Q: How does a small helical binder hold on to a surface where oily aromatic rings lie among exposed backbone groups and charged side chains? The target is a pentapeptide repeat-containing protein from Phnomibacter, possibly just one domain of it.

Target sequence: MLREYEQCSFSGFAFSGYQLQGKQFSDCSFTDCDLSMANIEGTAFREVRFIRCKLVGLQFDGCNPFLFEIQPEGCQLQLAAFANMKLKQARFVQCHMHEVDFSNADLSKASFTDCDLAGAIFDNTNLEQADFRTAIHYAIDPAANRMKKAKFSINGLPGLLHKYQLDIS

Starting binder, 64 residues: DEERLFAIIAKLNSGEELTEDERKFYIEAVRPNFEQMYKEYGLEPTEEAFQEYLAEVEAENRRR

Predicted structure:
Amino acid sequence: MLREYEQCSFSGFAFSGYQLQGKQFSDCSFTDCDLSMANIEGTAFREVRFIRCKLVGLQFDGCNPFLFEIQPEGCQLQLAAFANMKLKQARFVQCHMHEVDFSNADLSKASFTDCDLAGAIFDNTNLEQADFRTAIHYAIDPAANRMKKAKFSINGLPGLLHKYQLDIS
Amino acid sequence: DEERLFAIIAKLNSGEELTEDERKFYIEAVRPNFEQMYKEYGLEPTEEAFQEYLAEVEAENRRR
Repeated sequence: MLREYEQCSFSGFAFSGYQLQGKQFSDCSFTDCDLSMANIEGTAFREVRFIRCKLVGLQFDGCNPFLFEIQPEGCQLQLAAFANMKLKQARFVQCHMHEVDFSNADLSKASFTDCDLAGAIFDNTNLEQADFRTAIHYAIDPAANRMKKAKFSINGLPGLLHKYQLDIS
Repeated sequence: DEERLFAIIAKLNSGEELTEDERKFYIEAVRPNFEQMYKEYGLEPTEEAFQEYLAEVEAENRRR
């Protein structure tokens, strides 16, 4: 029974509902895979790329935290959970991230390139130097998060004022 | 089953040849994702399109 996968490529598979607990993925890539609803409790992801994957509802905050690192690009991450995780310098590229939970996470120096963050939760989150300049639809309360030197586009600044229910036009 | 699929993927990644039964299992493990993707884009999931998709997917699974 193989539990450790190193430098493996996984392409084109529907892993929905699979039990991945106890598996370890190091320097692996998942391409065009559906991992939605998979059980990743205790699963290790160390330098793992996800390209055009469905990762809907995945509880990454239940993964093995040792050297956790994922690089999602073009992924569906709706309802995924990253609460309390150490995600410094994490890079999300072209991801659909509706209602993702980042509560209490360390996202310092992270980037959200061309990501849609509607309904994503940033509460007590370290966003120092995080880059939101090409992200859309976020609502981030500056009083509830650490945001020193976080990067925003001018057109995205209303996302920092959402709690005040302003009429902006 | 799940363990069988992961064993087959490991064989592909190592460059080993699949048996006829393993290849049938692998092909049918890929087909549902192909059909769902085509459905989402409003495309016709023809067998010809599937064979092109499968060739691409297999090449990716045999890399490294």

A: It has to cover the rings without stranding the polar groups, which give up water on binding. All structures and binding outcomes here are computed, and none is measured.

Q: The first candidate is F6L/R63Y. Binder F6, in helix 1, nestles among target Y5, F10, F15, Y18, L20, K23 and F25, while R63, in the binder's tail, grazes target S9. Would you predict a stronger or weaker binder?

A: Weaker, with no reliable pose. Leucine may underfill the aromatic pocket, but either change could be responsible.

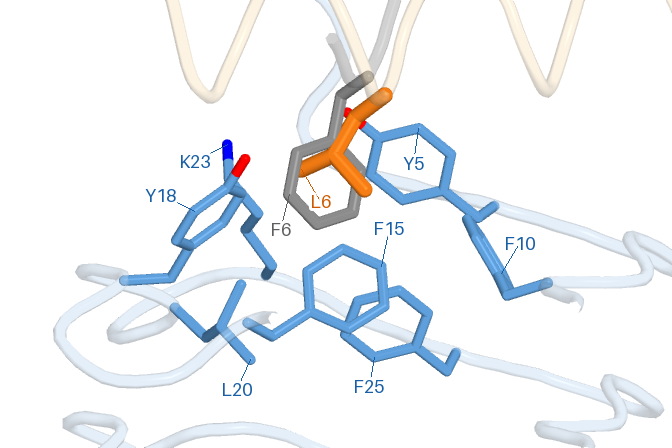
F6L, with the old side chain gray, the new one orange, and target residues including Y5, F10, F15 and F25 blue. The close-ups each come from a single predicted structure, whose polar contacts are dashed; only those that persist from model to model count as bonds in the text.

Q: F6E/V30T alters that same phenylalanine along with V30, in helix 2, which touches target F13. Rate it as positive, negative or null for predicted affinity.

A: Negative, most likely, and the pose is uncertain. Both changes put polar groups against rings, and burying a carboxylate is usually costly, though their effects cannot be separated.

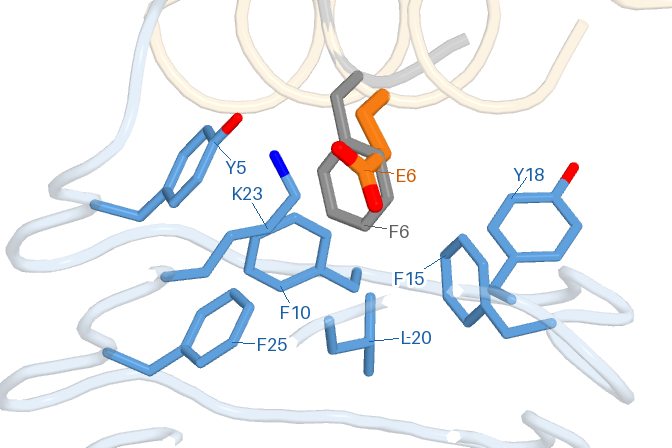
F6E, laid onto the earlier design's pose, near target Y5, F10, F15 and F25.

Q: Binder L5, in helix 1, lies against target F13, F15 and Y18. How would you classify the predicted effect of L5F?

A: Affinity-reducing. No dependable pose emerges, but a rigid ring may fit poorly where the smaller leucine sits.

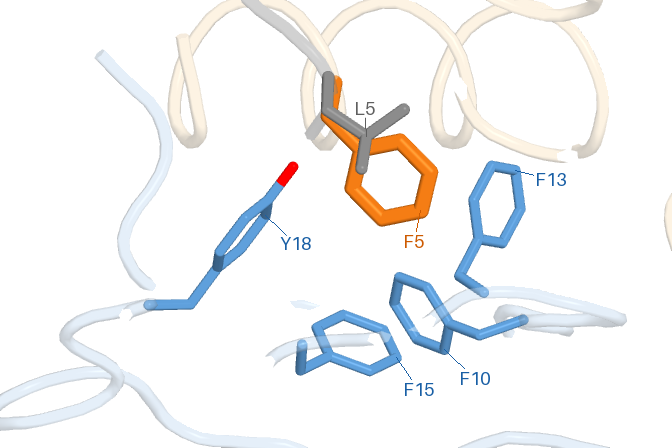
L5F beside target F13, F15 and Y18.

Q: N33, in helix 2, touches target G12 and F13 and hydrogen-bonds to the backbone of D32. Could N33G cost the binder some grip?

A: Yes, the predicted grip loosens, and the placement is unclear. Glycine removes the bonding amide and tends to destabilize helices, and either could matter.

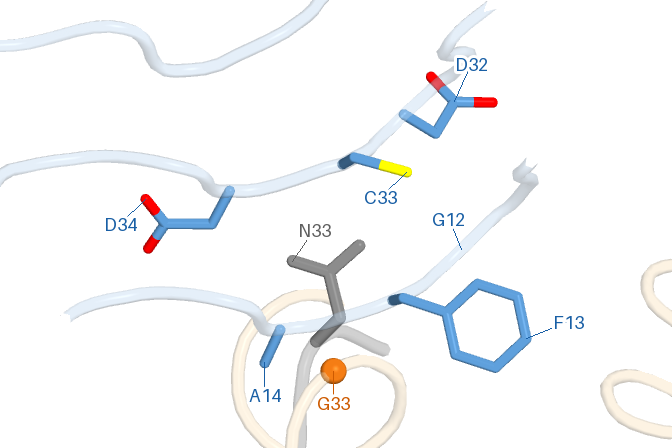
N33G near target G12, F13 and D32.

Q: N13, in helix 1, contacts target C8 and hydrogen-bonds to the backbone of S9. Would N13Y be a gain or a loss for binding?

A: A predicted loss, without a trustworthy pose. Tyrosine probably cannot reproduce the short amide's bond to the strand.

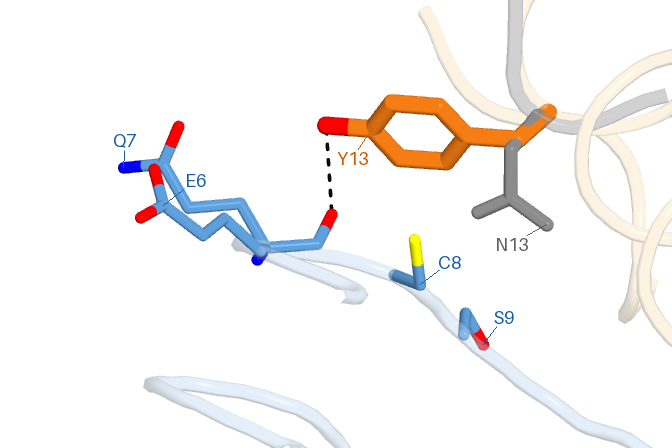
N13Y beside target C8 and S9.

Q: Suppose R63M were present, replacing the arginine that grazes target S9. Would the binder become poorer?

A: No, it is predicted to be about as good as before. Methionine also just brushes S9, suggesting that this position matters little. Binder E60 gains a hydrogen bond to target S11 but also comes near the like charge of target D32. The starting sequence remains the working design.

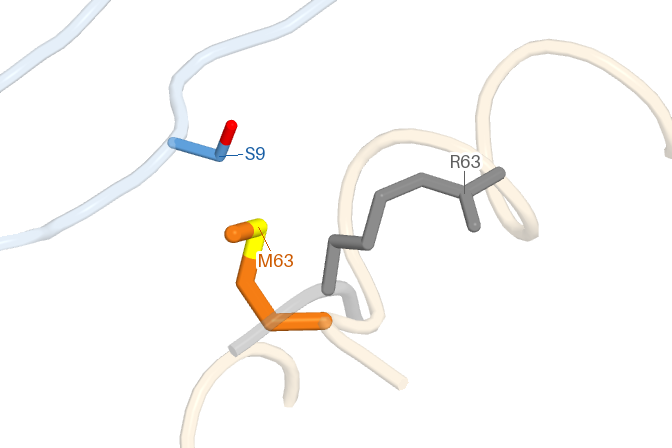
R63M near target S9.

Q: N61, in helix 3, hydrogen-bonds to the backbone of target S11 and touches S11 and F13. Would you call N61M stronger or weaker?

A: Neither; the prediction is comparable to before. Methionine loses the bond but rests against target S9 and F13, so nonpolar contact may compensate. The change is not kept.

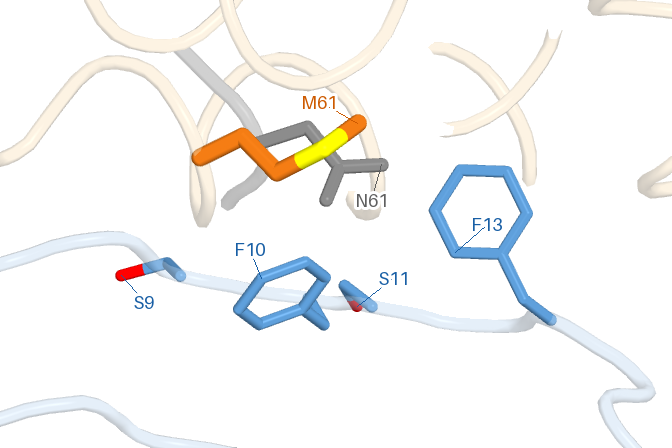
N61M beside target S9, S11 and F13.

Q: F6Y/A29I changes the ring in the target's aromatic pocket and A29, in helix 2, which touches target F13. Is that positive, negative or null for predicted affinity?

A: Negative, most likely, with no settled pose. The added hydroxyl could be buried without a partner, or isoleucine could crowd F13.

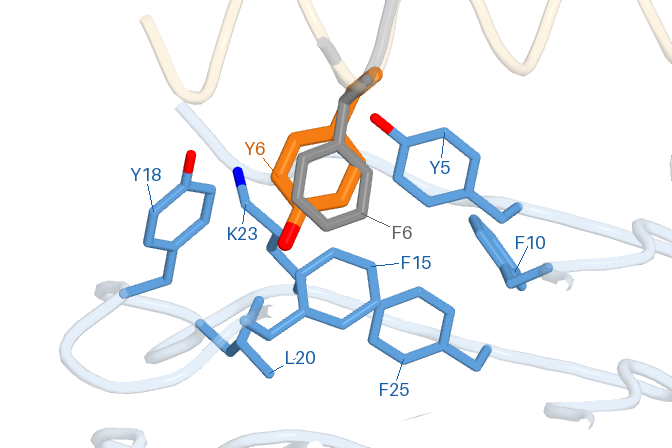
F6Y among target Y5, F10, F15 and F25.

Q: E2, in helix 1, lies against target Y18 and hydrogen-bonds to the backbone of Q19. E40, in helix 2, forms a salt bridge with target K54. How would you classify E2Y/E40D?

A: Affinity-reducing, by prediction, and its position on the target is uncertain. Tyrosine might forfeit the backbone bond, or the shorter aspartate might fall short of K54.

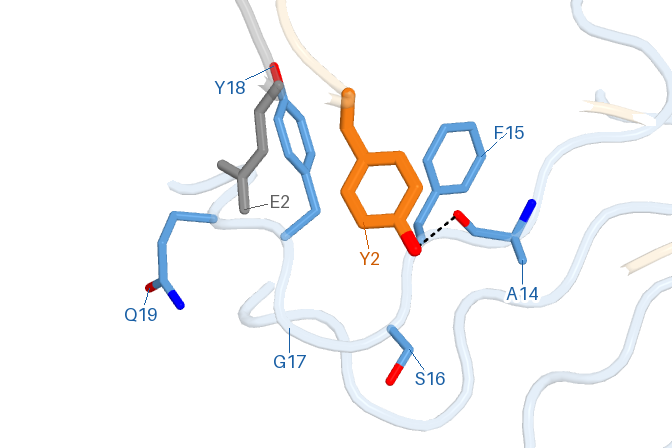
E2Y near target Y18 and Q19.

Q: E3, in helix 1, touches target M1 and forms a salt bridge with K23. Could E3I cost some grip?

A: Yes, the modelled grip loosens. There is no reliable pose to inspect, but isoleucine cannot pair with lysine's charge, which is the likely cost.

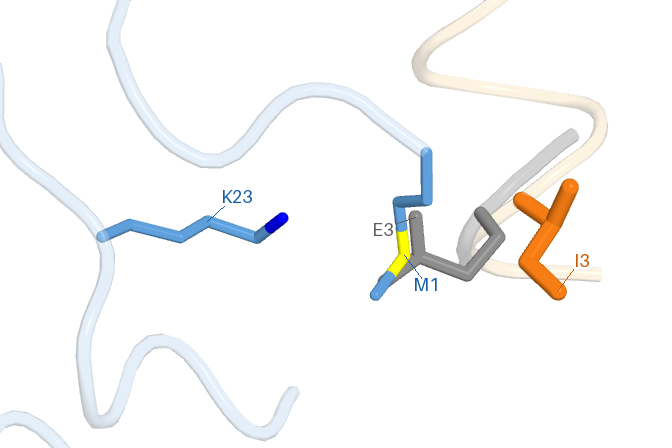
E3I beside target M1 and K23.

Q: Would E3K, at that same contact with target M1 and K23, be a gain or a loss?

A: A predicted loss, also without a clear pose. Lysine would set one positive charge against another. Both results at this position suggest that the negative charge is useful.

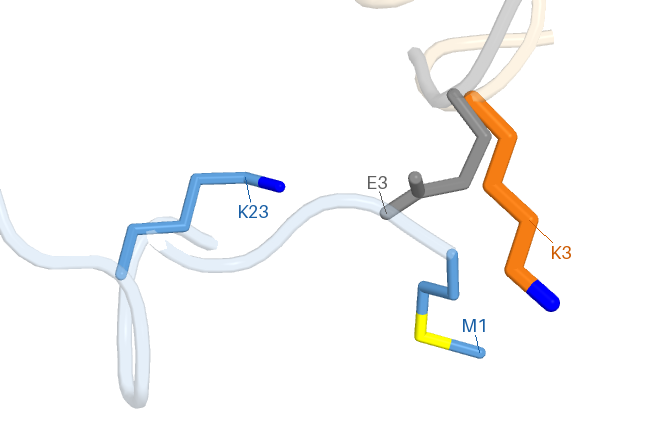
E3K, laid onto the earlier design's pose, beside target M1 and K23.

Q: Suppose N61S replaced the asparagine that meets target S11 and F13. Would the binder become poorer?

A: Yes, it is predicted to be poorer, and its placement is doubtful. Serine may be too short to supply either asparagine's hydrogen bond or methionine's nonpolar contact.

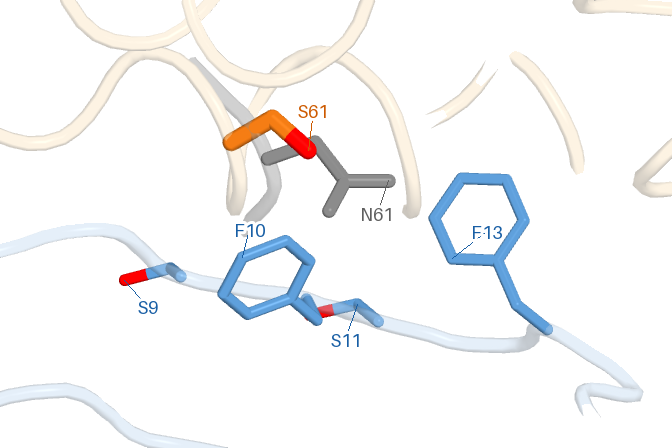
N61S near target S11 and F13.

Q: N13L/V57N changes the asparagine bonded to target S9 and V57, in helix 3, which touches target S11 and G12. Do you expect stronger or weaker binding?

A: Weaker, with the pose unresolved. Like tyrosine at position 13, leucine lacks the amide, but losing valine's nonpolar surface could also contribute.

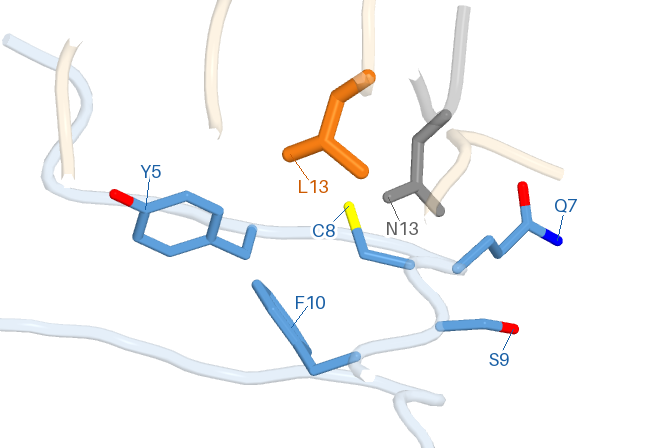
N13L beside target C8, S9 and F10.

Q: A10, in helix 1, only skims target L2. Rate A10M as positive, negative or null for predicted affinity.

A: Positive, most likely. Methionine reaches target L2, Y5, C8 and F10, although binder N13 loses its contact with C8. The long, flexible side chain probably fills nonpolar space that alanine leaves open. This candidate becomes the working design.

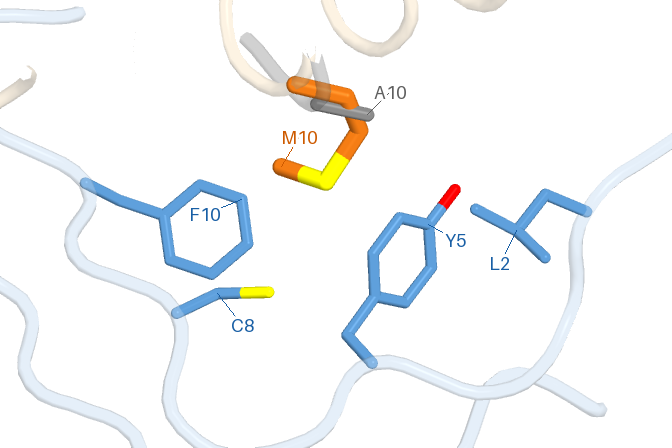
A10M among target L2, Y5, C8 and F10.

Q: In this working design, binder L5 touches target F13 and Y18. How would you classify the predicted effect of L5Y?

A: Affinity-reducing, with no convincing pose. Together with L5F, this suggests that an aromatic ring is too bulky or the wrong shape here.

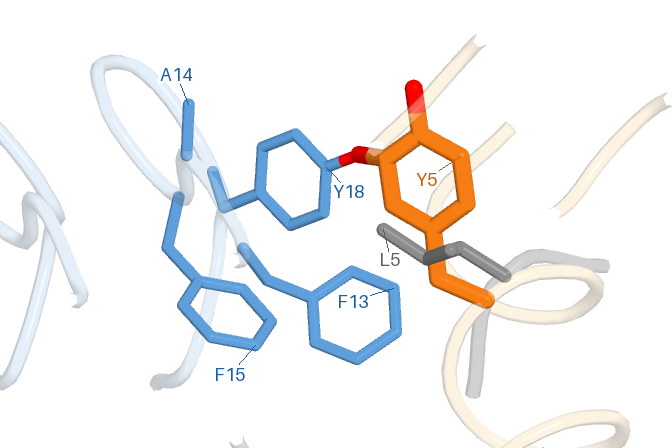
L5Y beside target F13, F15 and Y18.

Q: Binder F6 still sits among target Y5, F10, F15, Y18, L20, K23 and F25. Could F6V cost some grip?

A: Yes, the predicted grip loosens greatly, and no firm pose is found. Here position 6 changes alone, so the loss can be assigned to it. Valine probably leaves much of the pocket empty, and it also suits a helix less well.

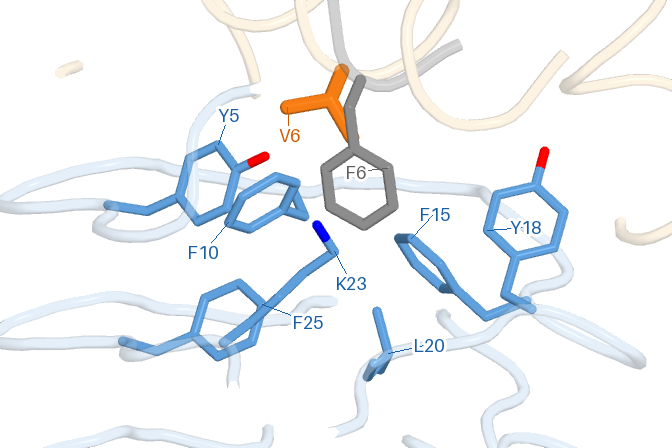
F6V among target Y5, F10, F15 and F25.

Q: E60, in helix 3, touches target S11, and its backbone hydrogen-bonds to target S9. Would E60L be a gain or a loss?

A: A large predicted gain. Leucine keeps both interactions, while binder V57 loses contact with target G12, so the contacts do not explain the result. Leucine may be cheaper to strip of water, or removing a negative charge in the vicinity of target D32 may help. E60L joins A10M in the working design.

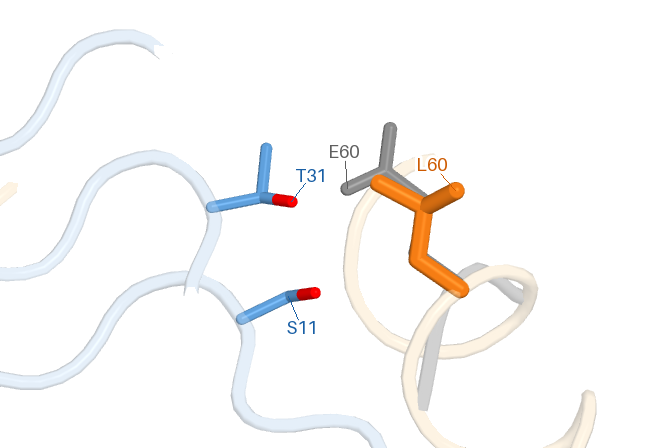
E60L beside target S11 and T31.

Q: Suppose E2Q/P45V were present. Binder E2 touches target Y18 and bonds to the backbone of Q19, while P45, in a binder loop, has no lasting contact with the target. Would the binder become poorer?

A: No, it is predicted to be better. Glutamine keeps both interactions, valine makes no lasting contact, and binder M37 now touches target D32. A neutral amide may suit the backbone better, or the altered loop may shift the helices, but neither change can be credited alone. Both are kept.

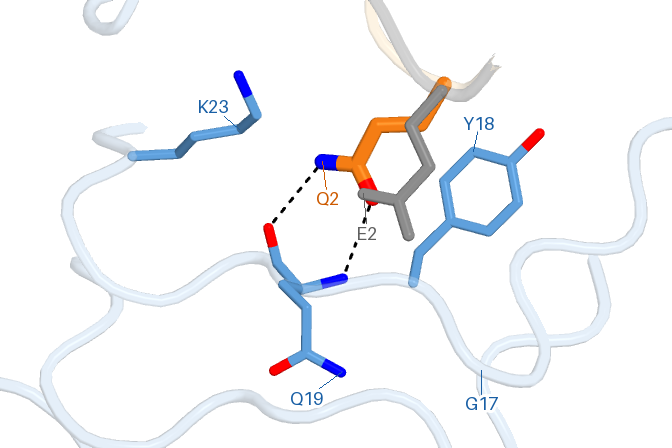
E2Q beside target Y18 and Q19.

Q: Which design comes out best overall?

A: The one carrying E2Q/A10M/P45V/E60L, which has a confidently modelled interface and is predicted to bind far better than the starting design.

Final sequence: DQERLFAIIMKLNSGEELTEDERKFYIEAVRPNFEQMYKEYGLEVTEEAFQEYLAEVEALNRRR

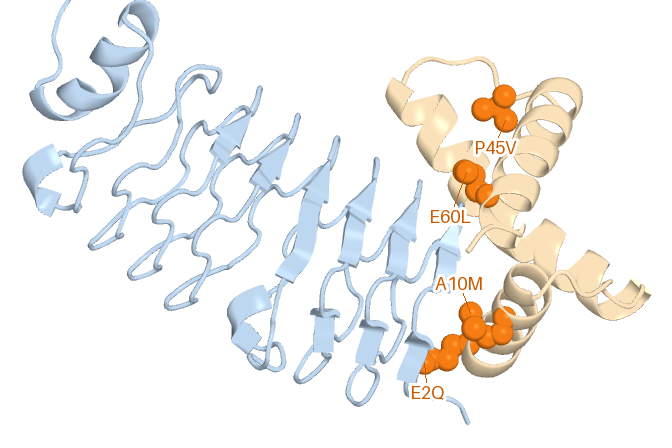
The final complex, with the target pale blue, the binder pale orange, and side chains that differ from the start as orange spheres.

Q: What does this target want from a binder?

A: The predictions favor a closely fitted nonpolar core on binder helix 1: phenylalanine at 6 in the aromatic pocket, leucine at 5 beside it, and methionine at 10 reaching toward target L2 and Y5. Binder I9, Y26, A29 and V30 cover target F13, though none is tested alone.

Around that core, they favor asparagines at binder positions 13 and 33 to bond with the target's backbone, and glutamate at 3 to pair with target K23. Glutamine at 2 and glutamate at 40 also make polar contacts, with less direct support. On helix 3, leucine is strongly preferred to glutamate at 60, and position 61 accepts asparagine or methionine.

They argue against shrinking the side chain at 6, placing aromatic rings at 5 or 13, removing or reversing the charge at 3, and cutting back to glycine at 33 or serine at 61.